Nanobody substitutions at the surface of a Bacillota hydrolase

The starting design is a nanobody (VHH) that sits mainly against loops of its target, a hydrolase from Bacillota, possibly one domain of the full protein. All structures and binding effects described here are computed, and none has been measured.

Target sequence: MLKLFDYINIPRLTNDFKTDIKKMYVQNNKQNVFEHVENVAAMNVEIANMFGLDINLCEVSAYCHDIAAIIRPIDMLNYVKDQNLYLDASEEQHPFLLHQRFSAMITKEIFKINDEKILSAIMHHTTLKANPSRYDMALFVADKLAWDQGGTPPFYQIVKNSLNESLDLASLAYIDFIFTNNMILSPHKWLSDAYQWLKEYVLHNKS

Starting nanobody: EVQLVESGGGLVQAGGSLRLSCVASGILISLVVMAWYRQPPGNERDWVATITFKKTLYADSVKGRFTVSRDNAKNTLYLQMNSLEPEDTATYYCWDFLYEIWGQGTLVTVSS

The predicted pose of the binder on its target:
């Protein structure tokens, strides 16, 4: 897949994951994205500690989650069309949404990471999914909370407060904010599915 | 390629009004959620207002005094600030939800 994009520099891999992933961002002029990724990794590790998740899985998925930022969004869209792959209407309107799918492909193909918890979390980190794993929700929430050390968007406090209760409630708090405030014209189908699933799940699992 | 450029800042007396503008290029503001943030001197950046596809949202500190709006034909976001107070002194930034790009900021100083 990456060989089709002649502007991408793929570093020589050393089996030192943290060194290799950093090189992948930096050598493709995405130092600013790497800084974001470091913040998300720190947050996802905090969430892993809060909920008893595997810290290494959460850290790795966070470092990888935005690696497709090295690919121009239009090139991702053209690849999906050329390969006759599934294309959501929101992805066609906003090709950058494909980065979650391409980041999972890069993680598997380049870094040889085959852990399904890691790949699923990366694949769904922007949209989430119906019946998400705890690892899916952890990365989803970490990405929403980690971008700033202060001066937070209007959803921040609701999500952070809900996170003190559960990953399900934190995920739902964010998605509910998005839908009830009309933050997206054409939601990705996976986001809509996640919203419906979480509403039903929370309703049936009240303590 | 996406750029946001704020203007309209300046010095104003307490109780006065000011209108900020944010001109976008590389995106159509009609297709994205836009926001205003401000950074008071020596402090962190604070959320001020958001304009969504159907709503406007405001921080409690500015409700009733500030109004966010947009002119899609000019690809421009506005912040109308009325009844200004010294605590409104800050650099004001526009921001887009989709690409998460910041403008360079425009300084507003409210004197007593």
């Amino acid at each position: 897949m990456l060989k089709l994009f002649d502007y991408i520099n793929i570093p020589r891999l050393t089996n030192d994951f943290k060194t290799d992933i950093k090189k992948m961002y930096v050598q493709n002029n995405k130092q600013n994205v790497f800084e974001h990724v470091e913040n998300v990794a720190a947050m996802n590790v905090e969430i892993a500690n809060m909920f008893g998740l595997d810290i290494n899985l959460c850290e790795v998925s966070a470092y990888c989650h935005d690696i497709a930022a090295i690919i121009r969004p239009i090139d991702m869209l053209n690849y999906v069309k050329d390969q006759n792959l599934y294309l959501d209407a929101s992805e066609e309107q906003h090709p950058f949404l494909l980065h979650q799918r391409f980041s999972a492909m890069i993680t598997k193909e380049i870094f040889k990471i085959n852990d399904e918890k890691i790949l699923s979390a990366i694949m769904h980190h922007t949209t989430l999914k119906a019946n998400p794993s705890r690892y899916d929700m952890a990365l989803f929430v970490a990405d929403k909370l980690a971008w700033d050390q202060g001066g937070t968007p209007p959803f921040y406090q609701i999500v952070k407060n809900s996170l003190n209760e559960s990953l399900d409630l934190a995920s739902l708090a964010y998605i509910d904010f998005i839908f009830t405030n009309n933050m997206i014209l054409s939601p990705h189908k996976w986001l809509s599915d996640a919203y419906q699933w979480l509403k039903e799940y929370v309703l049936h699992n009240k303590s | 390629e996406v750029q946001l450029v704020e203007s309209g800042g300046g010095l104003v007396q307490a109780g006065g009004s000011l209108r900020l503008s944010c001109v976008a290029s590389g995106i159509l503001i009609s297709l994205v959620v836009m926001a205003w943030y401000r950074q008071p001197p020596g402090n962190e950046r604070d959320w001020v207002a958001t304009i969504t596809f159907k709503k406007t949202l405001y921080a409690d500190s500015v409700k009733g005094r500030f109004t966010v709006s947009r002119d899609n034909a000019k690809n421009t976001l506005y912040l109308q600030m009325n009844s200004l107070e010294p605590e409104d002194t800050a650099t004001y930034y526009c921001w887009d939800f989709l690409y998460e790009i910041w403008g360079q900021g425009t300084l507003v100083t409210v004197s007593s």

Numbering runs sequentially along each chain, without an antibody scheme. The binder's CDR2 lies along target residues T180 to L185, with F53 hydrogen-bonding backbone to backbone with N182. Binder V33, T52 and F97 gather around the target's M183, while binder L98 meets target H94 and F96. In the framework, R45 and W47 touch target G151 and P154, respectively. Substitutions always refer to the binder, and each candidate is made from and compared with the best design so far.

1. Is predicted binding stronger or weaker with Y99H? Stronger. The CDR3 tyrosine has no steady target contact, whereas histidine rests against the target's F96. The smaller ring may fit more easily beside this aromatic side chain. Y99H is carried forward.

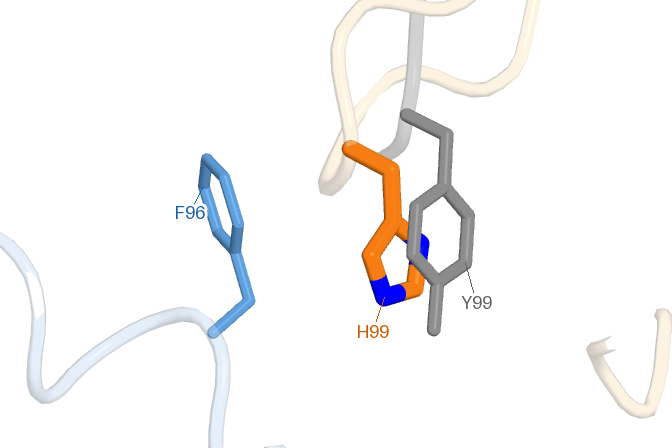
Y99H beside target F96, with the old side chain gray, the new one orange and target residues blue. The close-ups each come from a single predicted structure, whose polar contacts are dashed; some don't hold up in repeat predictions, and the text doesn't count them.

2. How does modelled binding shift, if at all, with I29V and V33A? It hardly shifts. Neither residue at CDR1 position 29 steadily touches the target, and alanine at 33 keeps valine's contact with target M183. Binder E44 replaces R45 against target G150. The trimmed carbons seem dispensable, but the candidate is not kept.

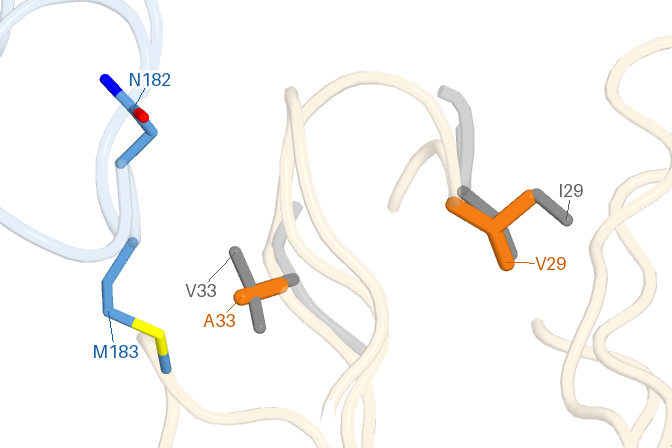
V33A and I29V, shown with target N182 and M183.

3. Do K54S and L98I weaken predicted binding? No, they strengthen it. In CDR2, lysine only leans on target N182, while serine's short hydroxyl side chain also hydrogen-bonds to it. Isoleucine at 98 keeps target H94 but loses the contact leucine now has with target L97. Binder E44 and R45 gain hydrogen bonds to the target's G151 backbone and Q149, respectively. The added polar bonds plausibly help, though neither substitution can be credited alone. Both are kept.

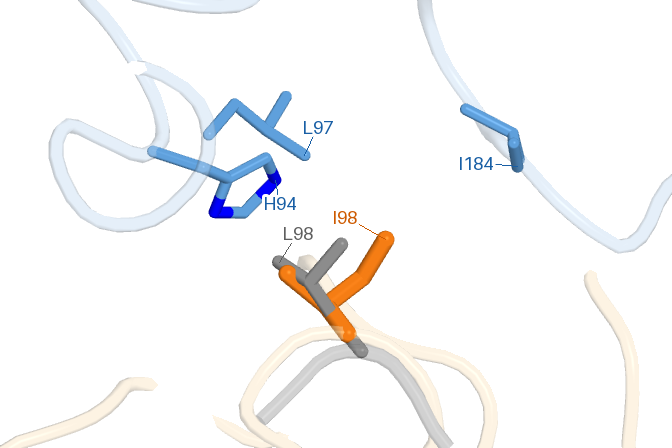
L98I among target H94, L97 and I184.

4. Do S54K and L57F reduce the binder's predicted hold on the target? Yes, greatly. Restoring lysine removes the hydrogen bond to target N182. Phenylalanine at CDR2 position 57 touches target N181 as leucine does, but is bulkier. Binder L31 and E44 also lose hydrogen bonds, and T50 leaves target M183, suggesting a wider disturbance of the fit. Neither substitution is kept.

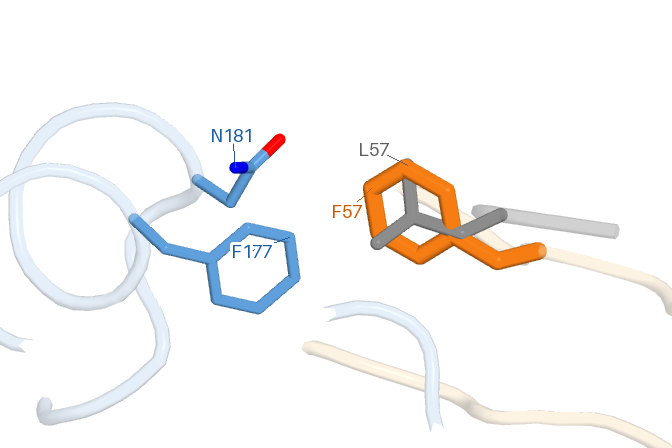
L57F near target F177 and N181.

5. Is the candidate with L31F and S54Y expected to be a weaker or stronger partner? Much weaker, it appears. The backbone hydrogen bond between CDR1 position 31 and target H94 survives. Tyrosine at 54 touches target N182 and L185 but lacks serine's hydrogen bond, and binder F97 loses target I184. The added rings may crowd this edge of the interface. Both are discarded.

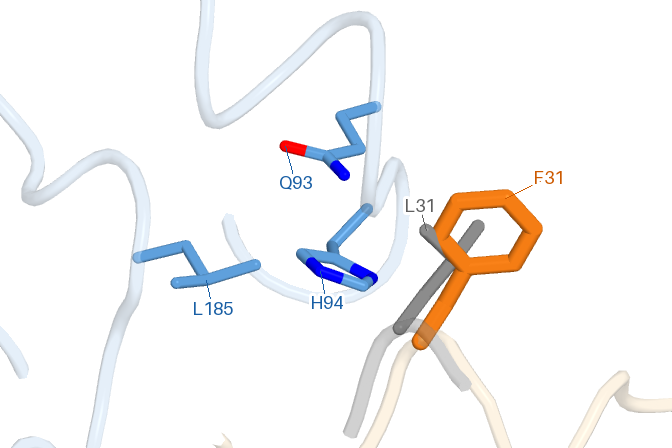
L31F with target Q93, H94 and L185.

6. Which word fits computed binding with F53L and F97Y, stronger or weaker? Weaker, by a wide margin. The candidate cannot be placed reliably on the target. Before the change, binder F53 covers target N182 to L185, and F97 in CDR3 nestles against I178, M183 and I184. Leucine gives up a broad ring, and tyrosine brings a hydroxyl to a greasy patch, so either could be responsible. The phenylalanines stay.

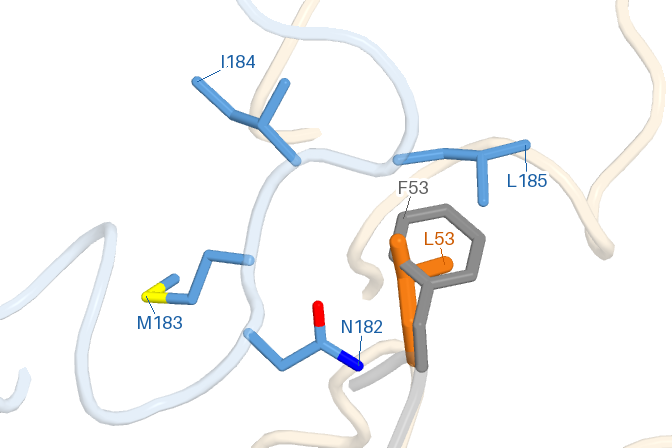
F53L alongside target N182, M183, I184 and L185.

7. Which way does predicted binding move with L57M and F97D? Sharply downward, leaving no trustworthy binding arrangement. Methionine replaces the branched leucine beside target N181, and aspartate replaces the ring against target I178, M183 and I184. Burying a charge among those nonpolar side chains would be costly, although its effect is not separated from that of L57M. The candidate is dropped.

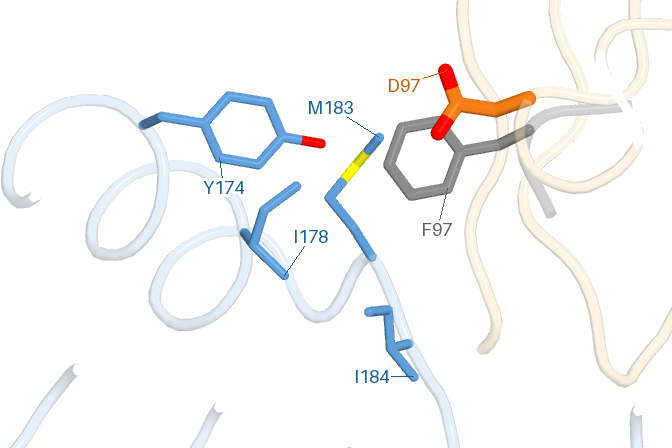
F97D with target Y174, I178, M183 and I184, the candidate laid onto the earlier design's pose.

8. Do S54G and L57R weaken modelled binding? Yes, severely, and the binder's position becomes uncertain. Glycine has no hydroxyl to offer target N182 and may loosen CDR2. Arginine puts a long, charged side chain where leucine meets target N181. Either could unsettle the loop, and neither is retained.

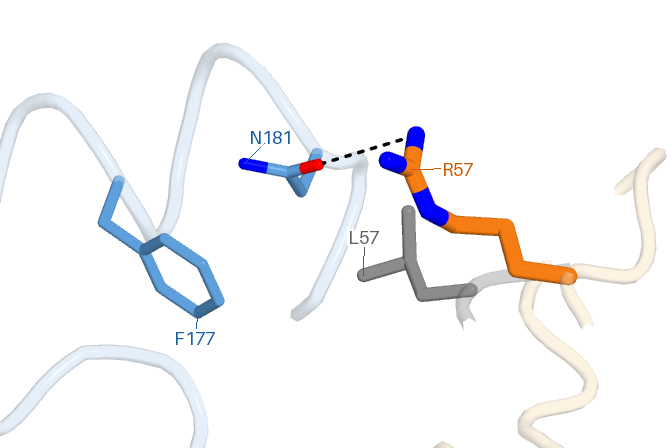
L57R next to target F177 and N181.

9. With V33A, M34L and I98M, is the predicted hold on the target reduced? No, it becomes firmer. Alanine at 33 still meets target M183, and CDR1 position 34 has no steady target contact before or after. Isoleucine at 98 touches only target H94, whereas methionine also reaches target L97 and I184. Its flexible, nonpolar chain is a plausible source of the gain, though the substitutions arrive together. All three are carried forward.

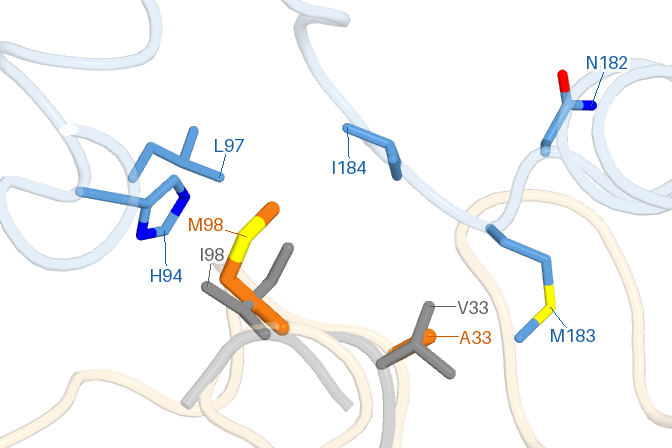
I98M and V33A with target H94, L97, N182, M183 and I184.

10. Do L31H and F53Y make a weaker or stronger partner in the prediction? A weaker one. Histidine at 31 touches target L185 but gives up leucine's contact with Q93 and backbone hydrogen bond to H94. Tyrosine at 53 keeps the backbone bond with target N182, yet rests only on L185, losing M183 and I184. Binder K55 also loses its hydrogen bond to target N181. More polar side chains seem to seat poorly here, and the pair is set aside.

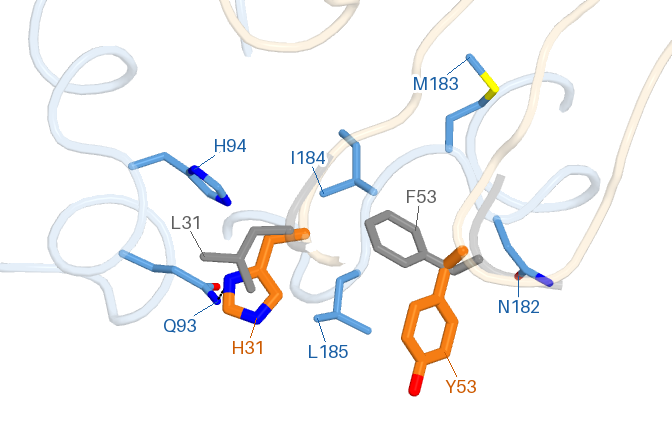
F53Y and L31H with target Q93, H94 and N182 through L185.

11. Stronger or weaker: what is predicted for A33G, F97K and M98R? Far weaker, with no dependable placement on the target. Glycine removes the methyl group touching target M183. Lysine and arginine put neighboring positive charges where nonpolar side chains meet target I178, M183, I184 and L97. Shielding those charges from water is probably unfavorable, but the blame cannot be divided. None is kept.

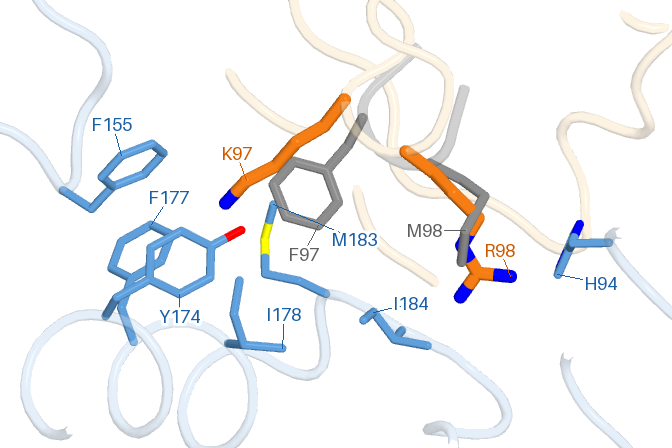
M98R and F97K with target H94, I178, M183, I184 and nearby aromatic residues, the candidate laid onto the earlier design's pose.

12. Does computed binding shift with L57H? It falls steeply, and no reliable complex emerges. This lone substitution shows that position 57 matters, although leucine's only steady partner is target N181. That contact does not explain so large a loss. Since candidates with phenylalanine, methionine or arginine here also fare badly, leucine's particular shape may be important. L57 stays.

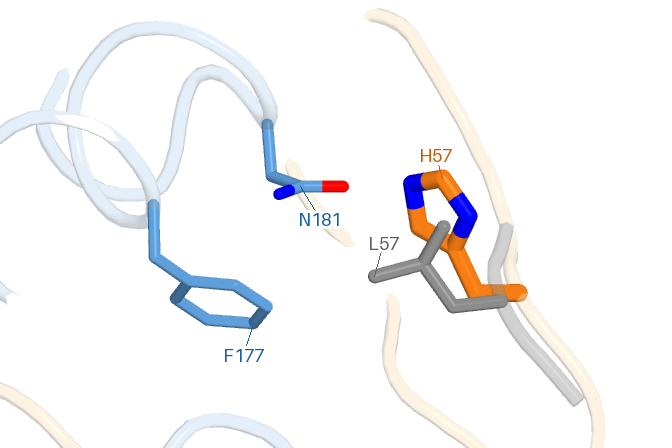
L57H beside target F177 and N181.

13. Is binding predicted to weaken with S54P and F97M? Yes, drastically, and where the binder sits is unclear. Proline removes the hydroxyl that bonds to target N182 and constrains the CDR2 backbone. Methionine remains nonpolar but lacks the flat ring that meets target I178, M183 and I184. Their separate effects are unknown, and both are dropped.

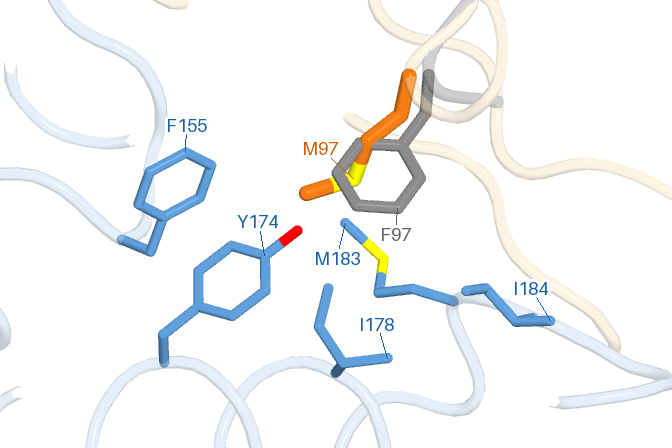
F97M among target F155, Y174, I178, M183 and I184.

14. Do L31K, T50V and F97A loosen the modelled hold? Yes, by a great deal. Lysine at 31 only grazes target H94 and L185, losing the Q93 contact and the backbone hydrogen bond. Valine at CDR2 position 50 touches target M183 as threonine does. Alanine at 97 has no steady contact, apparently too short to reach the nonpolar patch, and binder Y37 loses target P153. The candidate is not kept.

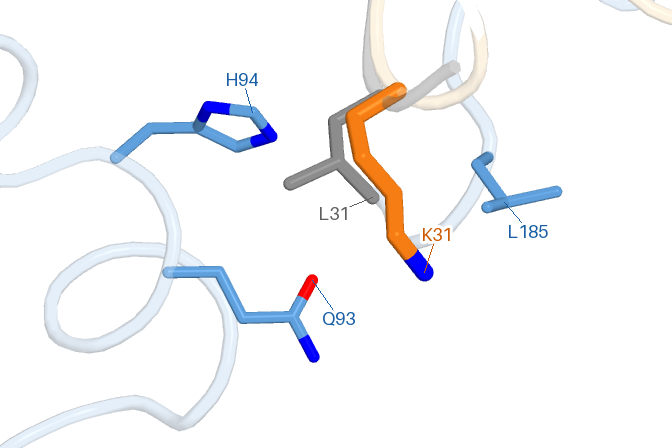
L31K near target Q93, H94 and L185.

15. Does A33S make a weaker or stronger predicted partner? Apparently neither. Serine keeps alanine's contact with target M183 and adds a hydrogen bond to its backbone. That bond may only repay the cost of taking the hydroxyl out of water. Alanine stays.

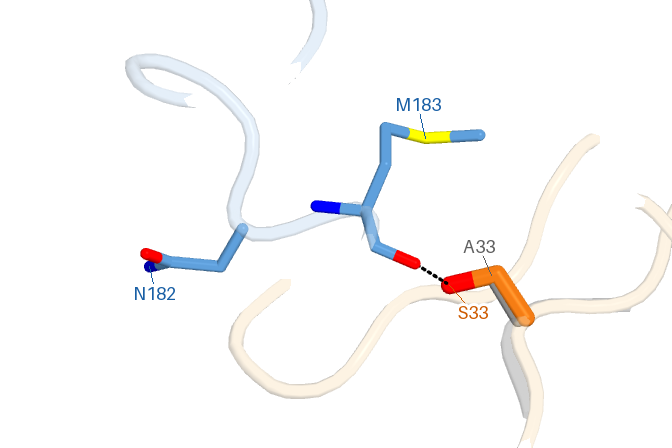
A33S beside target N182 and M183.

16. Is expected binding stronger or weaker with A33V? Neither; it is about equal. Valine also touches target M183, while binder L31 and K55 lose hydrogen bonds to target H94 and T180, and L57 leaves target N181. These losses have no evident cost, and the earlier gain seems not to depend on V33A. Alanine is retained.

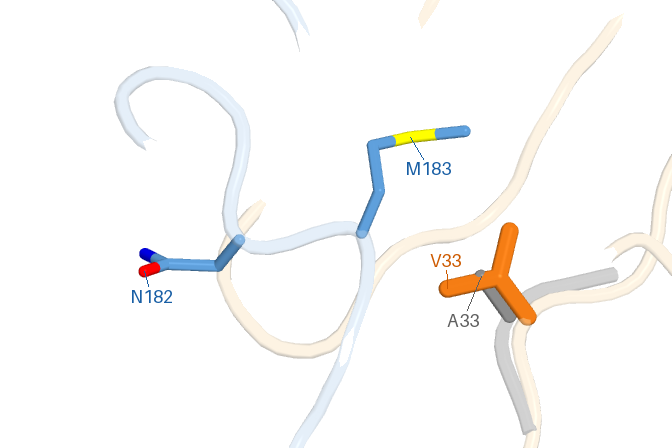
A33V with target N182 and M183.

17. How does predicted binding respond to M98L? It shifts downward. Leucine keeps target H94 but loses methionine's contacts with target L97 and I184. With nothing else substituted, this supports the idea that a longer, unbranched chain bridges these residues better. Methionine stays.

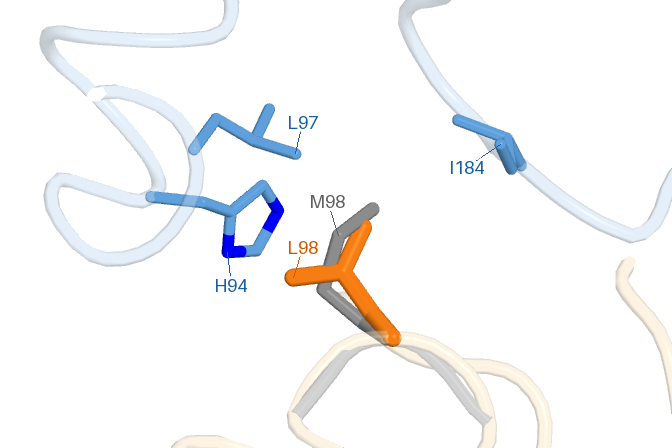
M98L with target H94, L97 and I184.

The best design overall is candidate 9, predicted to bind far better than the start. It differs by V33A, M34L, K54S, L98M and Y99H, and its interface is modelled with confidence.

Final nanobody: EVQLVESGGGLVQAGGSLRLSCVASGILISLVALAWYRQPPGNERDWVATITFSKTLYADSVKGRFTVSRDNAKNTLYLQMNSLEPEDTATYYCWDFMHEIWGQGTLVTVSS

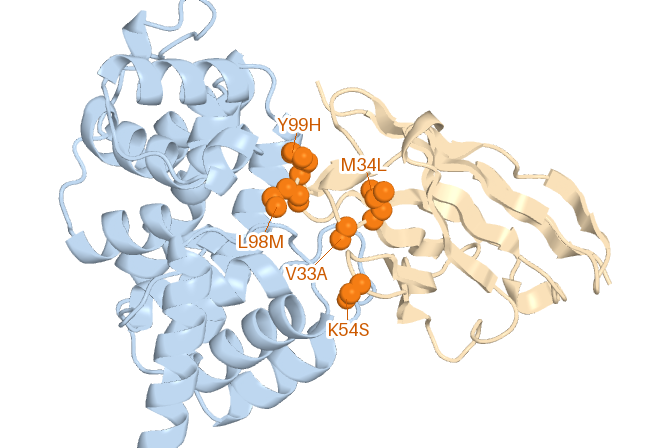
The whole final complex, with the target pale blue, the binder pale orange and side chains that differ from the start as orange spheres.

The predictions favor nonpolar cover for the target's I178, M183 and I184, provided by binder F53, F97 and M98. Methionine at 98 beats leucine and also reaches target H94 and L97, while histidine at 99 suits target F96. Every candidate replacing either phenylalanine does worse, though always with other substitutions present.

Along target T180 to N182, the predictions favor hydrogen-bonding partners, namely binder T52, S54, K55 and the F53 backbone, with leucine at 57. Leucine at 31 is preferred beside target Q93 and H94, while position 33 accepts alanine, serine or valine. Framework residues Y37, E44, R45, W47 and W102, never varied, extend the interface across the target's W147 to P154 loop.

The changes to avoid, by these predictions, are histidine at 57 and leucine at 98 and, on evidence from combined substitutions, charges at 97 or 98, loss of serine at 54, and other replacements of L31, F53, L57 or F97.